Q: An arginine sits beside a glutamate, opposite charges on one helix, in the EthD domain-containing protein from Rhodobacterales. That protein is the target, and the binder is an antibody Fv.

Target: MFVRCAFFKGKIKDGMEADFHIHWRENLLPLWSAFPNLQELRVMREVESDDPDSPFPLVMAMKFKTRDDIEEALNSPTRWQSKEVSKRLFDMFDGHVIHTVFAADQFDPM

Starting design: VH: EVQLVQSGAEVKKPGASVKVSCKASGYTDIFYYTHWVRQAPGQGLEWIGGIIFVNGRAKYRQKFQGRVTMTADTSTSTVYMELSSLRSEDTAVYYCARKGLVPFLVPNPDNHPVWGQGTLVTVSS VL: DVQVTQSPSSLSASVGDRVTITCRSSQSIDEYYAPYALSWYLHKPGKAPQLLIYEASKRASGVPDRFSGSGSGTDFTLTISSLQPEDFATYYCMQIDFIILTFGQGTKVEIK

How do the two meet?

A: All structures and binding effects here are predictions, as none of these binders has been made or assayed. Numbering is sequential along each chain, and residues without a VH or VL label are the target's. VL meets that charged pair, Arg25 and Glu26, while CDR-H3 lies across Asn27, Pro30 and Leu31.

Q: If we introduce VH F104L/VL Y36K, should we expect the binder to improve?

A: Yes, improvement is expected, and this becomes the working design. VH Phe104 lies against Glu84, whereas leucine meets Asn27 and Arg88 and hydrogen-bonds to Asn27 through its backbone. VL Lys36 keeps tyrosine's contact with Ile22 and adds a salt bridge to Glu26. Pairing that charge plausibly helps, but neither replacement can take sole credit.

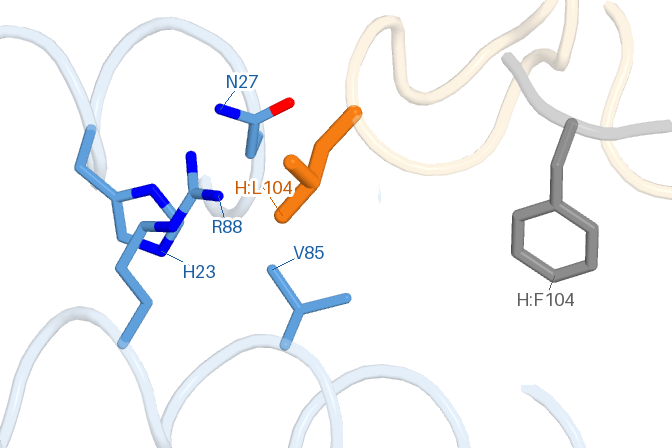
VH F104L near His23, Asn27, Val85 and Arg88, with the old binder overlaid on the new pose, the old side chain gray, the new orange and target residues blue. Throughout, dashed lines are the polar contacts of just the one model drawn; the text goes by what most predictions agree on, which may be fewer bonds.

Q: Would you expect VH L105F to help the binder engage the target?

A: No, it should hinder engagement, so leucine stays. It rests against Gln81 and Val85, while phenylalanine finds no lasting contact. The rigid ring may fit this helical surface poorly.

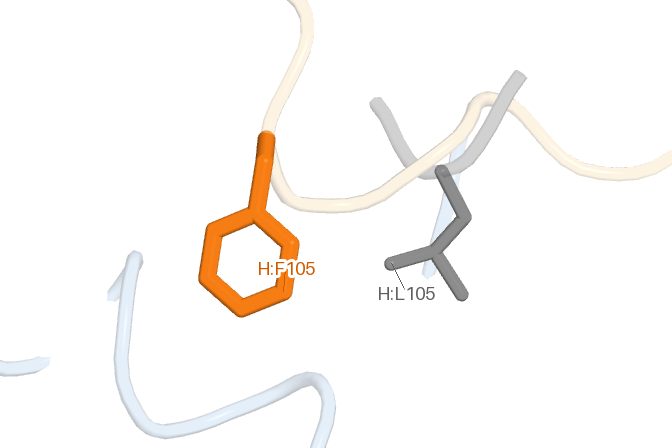
VH L105F, with the old binder overlaid on the new pose and no target residue near enough to draw.

Q: After VH D29S/L104F/P109D with VL K36Y, is binding more or less avid?

A: Less avid, by prediction. VL Tyr36 keeps Ile22 but loses the Glu26 salt bridge. VH Phe104 adds His23 but loses the backbone hydrogen bond to Asn27. VH positions 29 and 109 have no stable contact either way, so the lost polar bonds are the likelier cause.

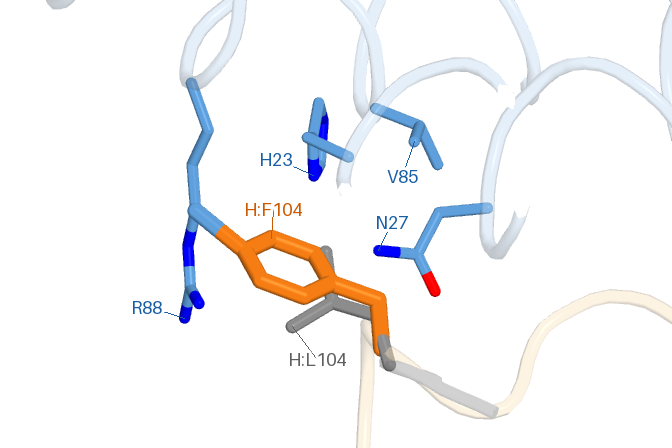
VH L104F near His23, Asn27, Val85 and Arg88.

Q: Should we expect an improvement from VH F31M?

A: No, expect a decline. The ring covers Pro77, Thr78 and Gln81, while methionine reaches Leu31 instead. The pose shifts, and VH Asn55 loses hydrogen bonds to the backbone of Ala34 and Phe35. A broad ring may brace this edge better than a flexible chain.

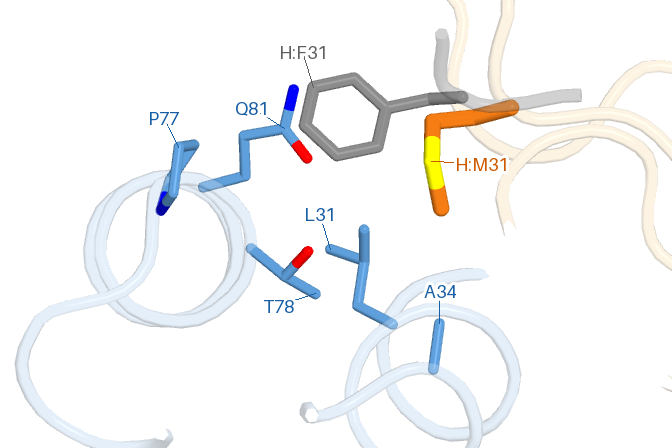
VH F31M near Leu31, Ala34, Pro77, Thr78 and Gln81.

Q: Would VH Y33I help the binder engage?

A: Yes, it should help greatly, and it joins the working design. Neither residue holds a contact with the target, so contacts don't explain the gain. Isoleucine might let the neighbouring loops settle better.

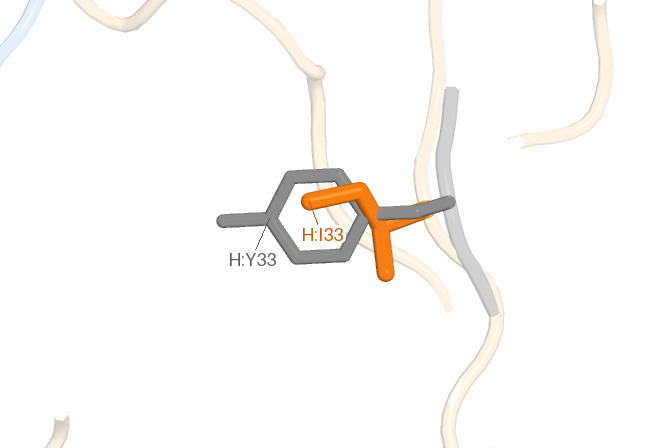
VH Y33I, with no target residue near enough to draw.

Q: With VH T34I/H112N and VL I99P/I100V, does it bind more or less avidly?

A: More avidly, the prediction says, and all four are carried forward. None of these positions steadily touches the target before or after, and VL Phe98 even loses Ser33. An effect on loop shape is possible, but cannot be assigned to one replacement.

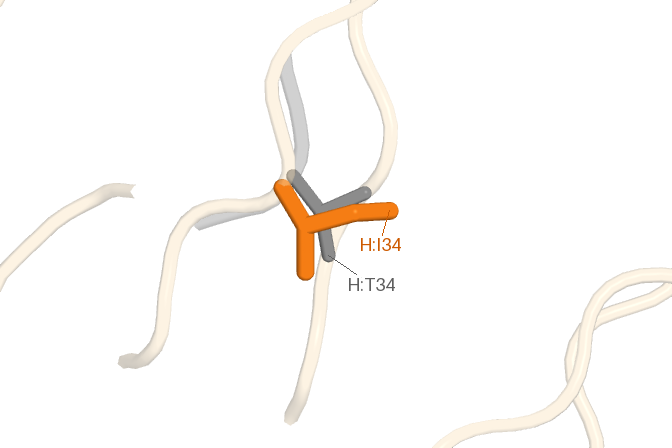
VH T34I, with no target residue in drawing range.

Q: If we introduce VH F31L/V102A and VL I29L/K36L, should the binder improve?

A: No, a decline is expected. VH Leu31 gives up the target's Leu31 and Pro77, VH Ala102 loses Asn27, and VL position 29 no longer grazes Arg25. VL Leu36 trades Ile22 and the Glu26 salt bridge for contact with Arg25. Reduced coverage and the missing charge may both matter.

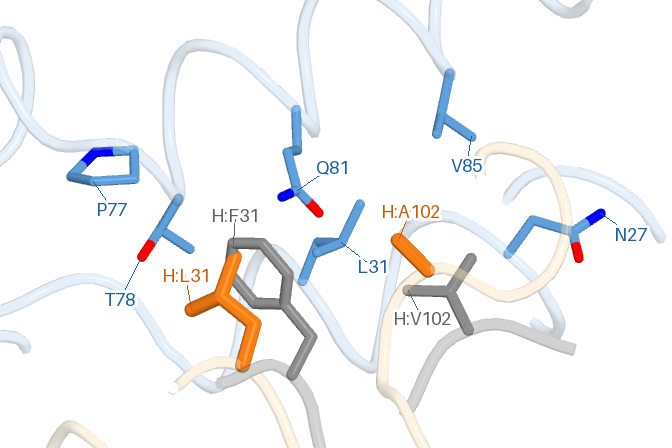
VH F31L/V102A near Asn27, Leu31, Pro77, Thr78, Gln81 and Val85.

Q: Would you expect VH L101F/V102N with VL Y32H/D97N to aid engagement?

A: No, it should hinder it badly. VH Phe101 adds Leu31 to its Pro30 contact, but VH Asn102 loses Leu31 and only skims Asn27. VL His32 loses Ala18 and just brushes Ile22, and VL Asn97 reduces the Arg25 salt bridge to a hydrogen bond. The variant appears to sacrifice both nonpolar contact and charge pairing.

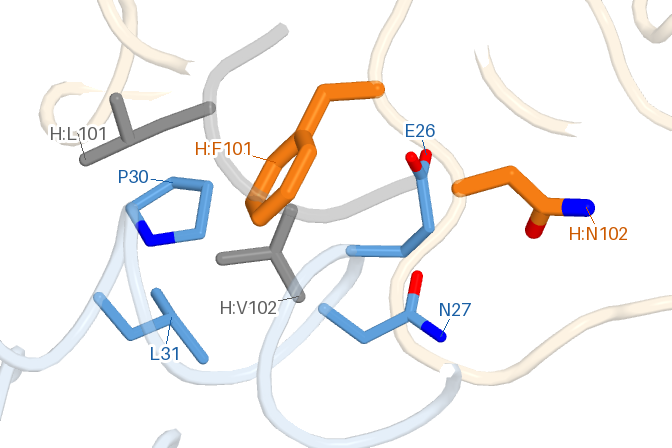
VH L101F/V102N near Glu26, Asn27, Pro30 and Leu31, with the old binder overlaid on the new pose.

Q: After VH V102K and VL I29K/Y33T/F98Y, is binding more or less avid?

A: Far less avid, as modelled, and the pose moves. VH Lys102 leaves Asn27 and Leu31, only grazing Gln81 and Val85. VL Thr33 abandons Arg25 and Glu26, and VL Lys29 loses a faint Arg25 contact, while VL Tyr98 retains Leu29 and Pro30. A charge in valine's nonpolar seat and the loss of a ring are both plausible costs.

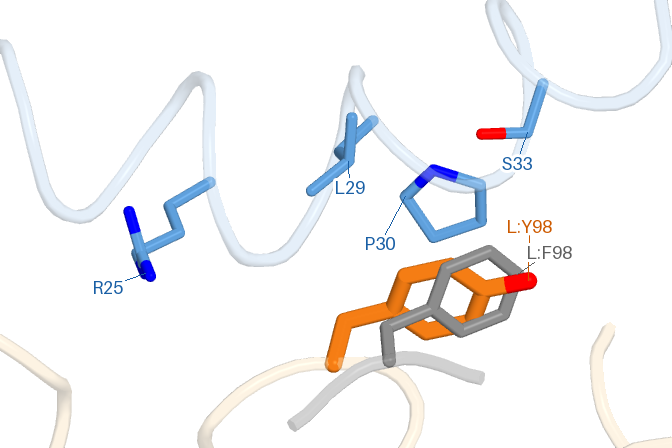
VL F98Y near Arg25, Leu29, Pro30 and Ser33.

Q: Should we expect VH P109E/N112F with VL K36Y/P99I to improve the binder?

A: No, expect a decline. Of these positions, only VL 36 contacts the target. Tyrosine there lies against Ile22 and Glu26 but cannot form lysine's salt bridge. That may be the cost, though the other replacements could act indirectly.

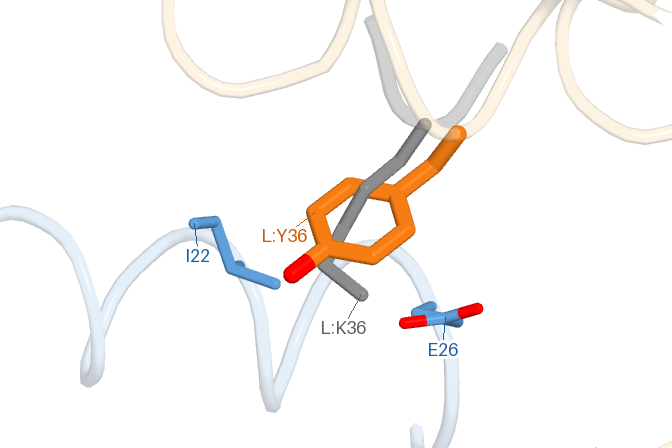
VL K36Y near Ile22 and Glu26.

Q: Would VL E55L help engagement?

A: No, predicted engagement is about the same, so glutamate stays. Leucine replaces a like-charge encounter with Glu26 by simple contact, but the salt bridges from VL Lys36 to Glu26 and VL Asp30 to Arg45 disappear. Gains and losses may cancel.

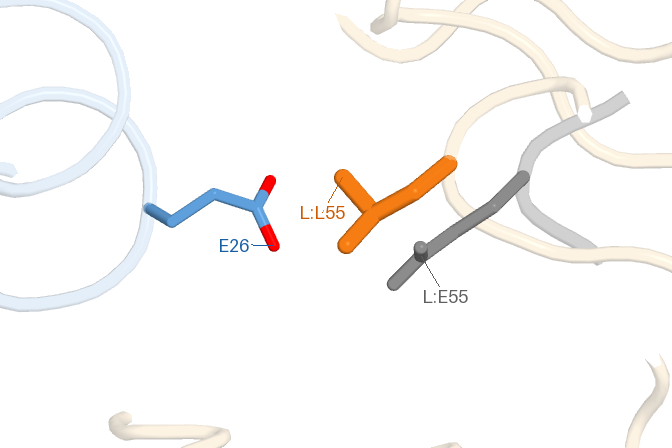
VL E55L beside Glu26.

Q: After VH P103H/VL Y32L, does it bind more or less avidly?

A: Much less avidly, by prediction. VH Pro103 rests against Glu26 and VL Tyr32 against Ala18 and Ile22, but neither successor holds a contact, and the binder shifts. Proline's rigidity, tyrosine's reach or both may be needed.

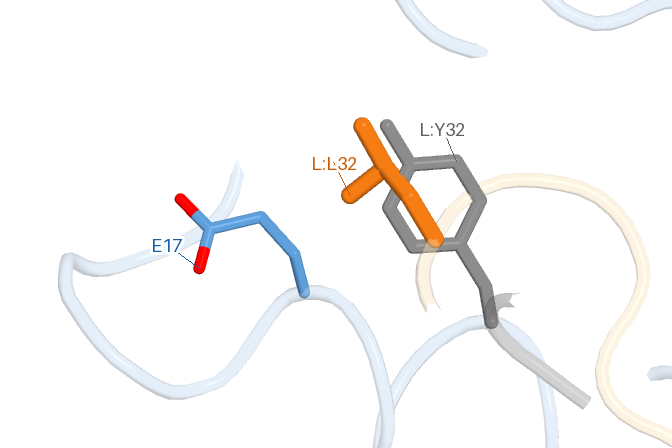
VL Y32L near Glu17, with the old binder overlaid on the new pose.

Q: If we introduce VH I52A/L101F and VL D30E/Y32M, should we expect improvement?

A: No, expect a steep decline. In the working design, VH Ile52 meets Ser33 and Ala34, VH Leu101 meets Pro30, VL Asp30 pairs with Arg25 and Arg45, and VL Tyr32 covers Ala18 and Ile22. The variant cannot be placed reliably on the target, so there are no new contacts to explain the result.

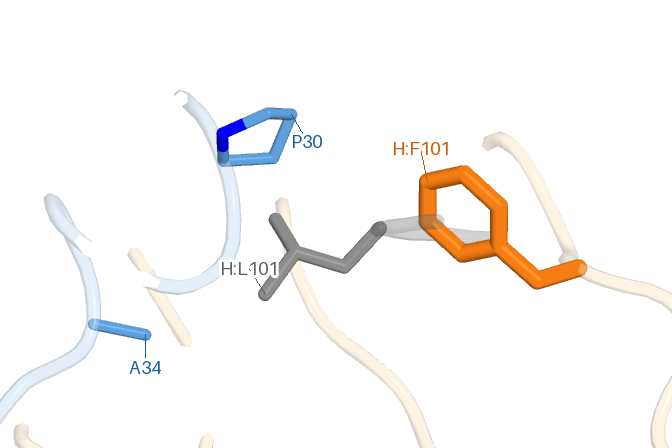
VH L101F near Pro30 and Ala34, with the variant overlaid on the earlier design's pose.

Q: Would you expect VH L101G to help it engage?

A: No, it should hinder engagement severely. Glycine has no side chain to cover Pro30, and VH Asn55 and VH Val102 lose Ala34 and Asn27 respectively. Leucine probably supplies nonpolar contact and steadies the loop.

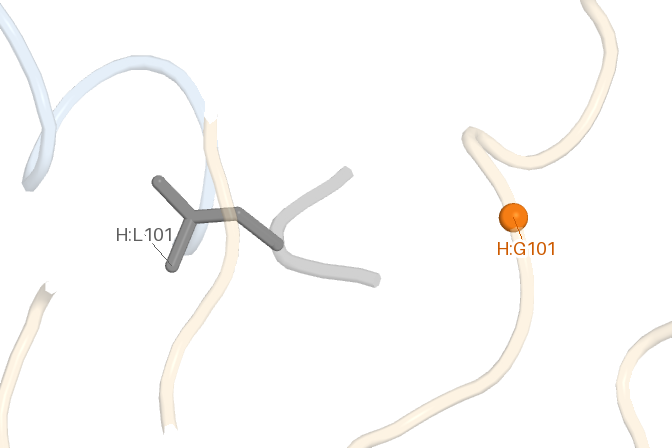
VH L101G, with the old binder overlaid on the new pose and no target residue in drawing range.

Q: With VH L104F/VL K36Y, is binding more or less avid?

A: It is predicted to be less avid. VH Phe104 keeps the backbone hydrogen bond to Asn27 but leans on Val85 instead, and VL Tyr36 keeps Ile22 without the Glu26 salt bridge. This again favors leucine and lysine together, and suggests that the hydrogen bond alone is not their advantage.

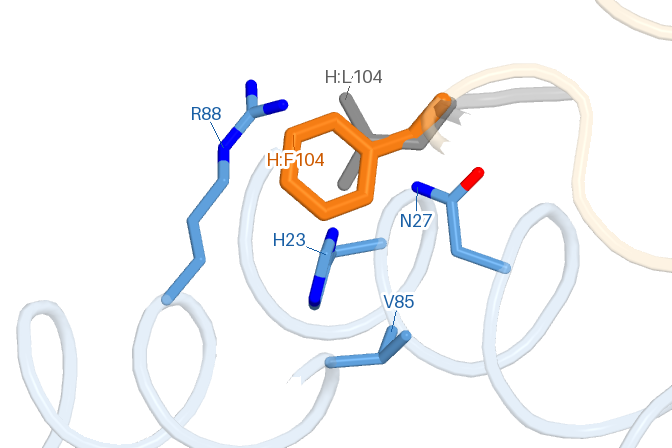
VH L104F beside His23, Asn27, Val85 and Arg88.

Q: Should VH V102Q improve the binder?

A: No, expect a large decline. Glutamine makes backbone hydrogen bonds with Asn27 and Arg88, but valine's snug contact with Asn27 and Leu31 is gone and the pose shifts. New polar bonds apparently cannot replace a compact nonpolar fit.

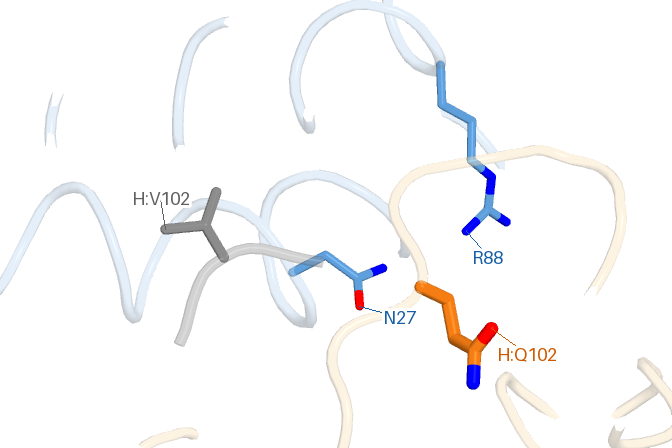
VH V102Q near Asn27 and Arg88, with the old binder overlaid on the new pose.

Q: Would you expect VH P103H/VL D30S to help engagement?

A: No, it should hinder it greatly. VH His103 leaves Glu26 and hydrogen-bonds to Asn27, VL Ser30 loses the salt bridges to Arg25 and Arg45, and the binder moves. A looser loop, the missing charge or both could be responsible.

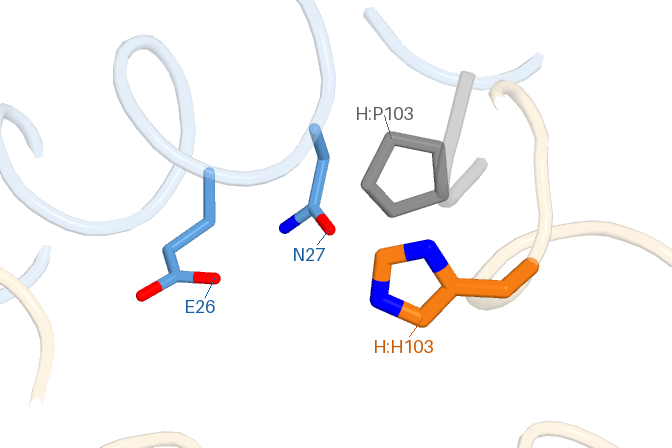
VH P103H near Glu26 and Asn27, with the old binder overlaid on the new pose.

Q: Which design comes out best overall?

A: The one carrying VH Y33I/T34I/F104L/H112N and VL Y36K/I99P/I100V. It is predicted to bind far better than the start, with a confidently modelled interface.

Final design: VH: EVQLVQSGAEVKKPGASVKVSCKASGYTDIFYIIHWVRQAPGQGLEWIGGIIFVNGRAKYRQKFQGRVTMTADTSTSTVYMELSSLRSEDTAVYYCARKGLVPLLVPNPDNNPVWGQGTLVTVSS VL: DVQVTQSPSSLSASVGDRVTITCRSSQSIDEYYAPKALSWYLHKPGKAPQLLIYEASKRASGVPDRFSGSGSGTDFTLTISSLQPEDFATYYCMQIDFPVLTFGQGTKVEIK

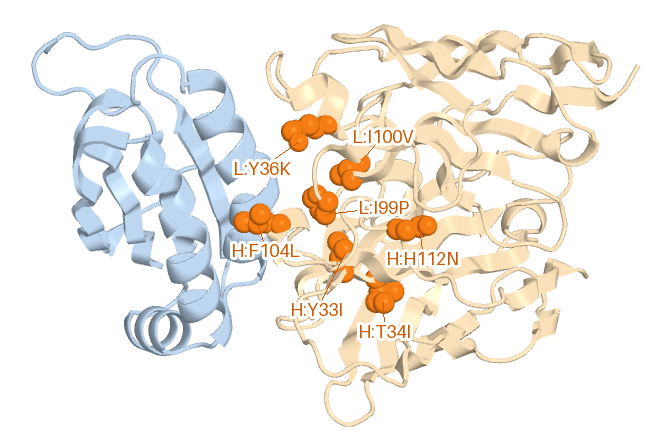
The final complex, with the target pale blue, the binder pale orange and side chains that differ from the start as orange spheres.

Q: What does this target want from a binder?

A: The predictions favor well-sized nonpolar side chains on its helices. Single replacements give the clearest evidence: VH Leu101 on Pro30, VH Val102 on Asn27 and Leu31, VH Leu105 on Gln81 and Val85, and the ring of VH Phe31 over Pro77, Thr78 and Gln81. Isoleucine is also strongly favored over tyrosine at VH 33, without direct contact.

Grouped replacements suggest, less firmly, keeping VH Pro103, VH Leu104 and the rings of VL Tyr32 and VL Tyr33. They also favor matched charges: VL Asp30 and VL Asp97 facing Arg25, the former also Arg45, and VL Lys36 facing Glu26. VH Asn55 and VH Arg57 hydrogen-bond to the target's backbone between Ser33 and Gln39, though neither is varied.

The predictions argue against glycine at VH 101, polar side chains at VH 102, phenylalanine at VH 105, methionine at VH 31, and combinations that remove those matched charges.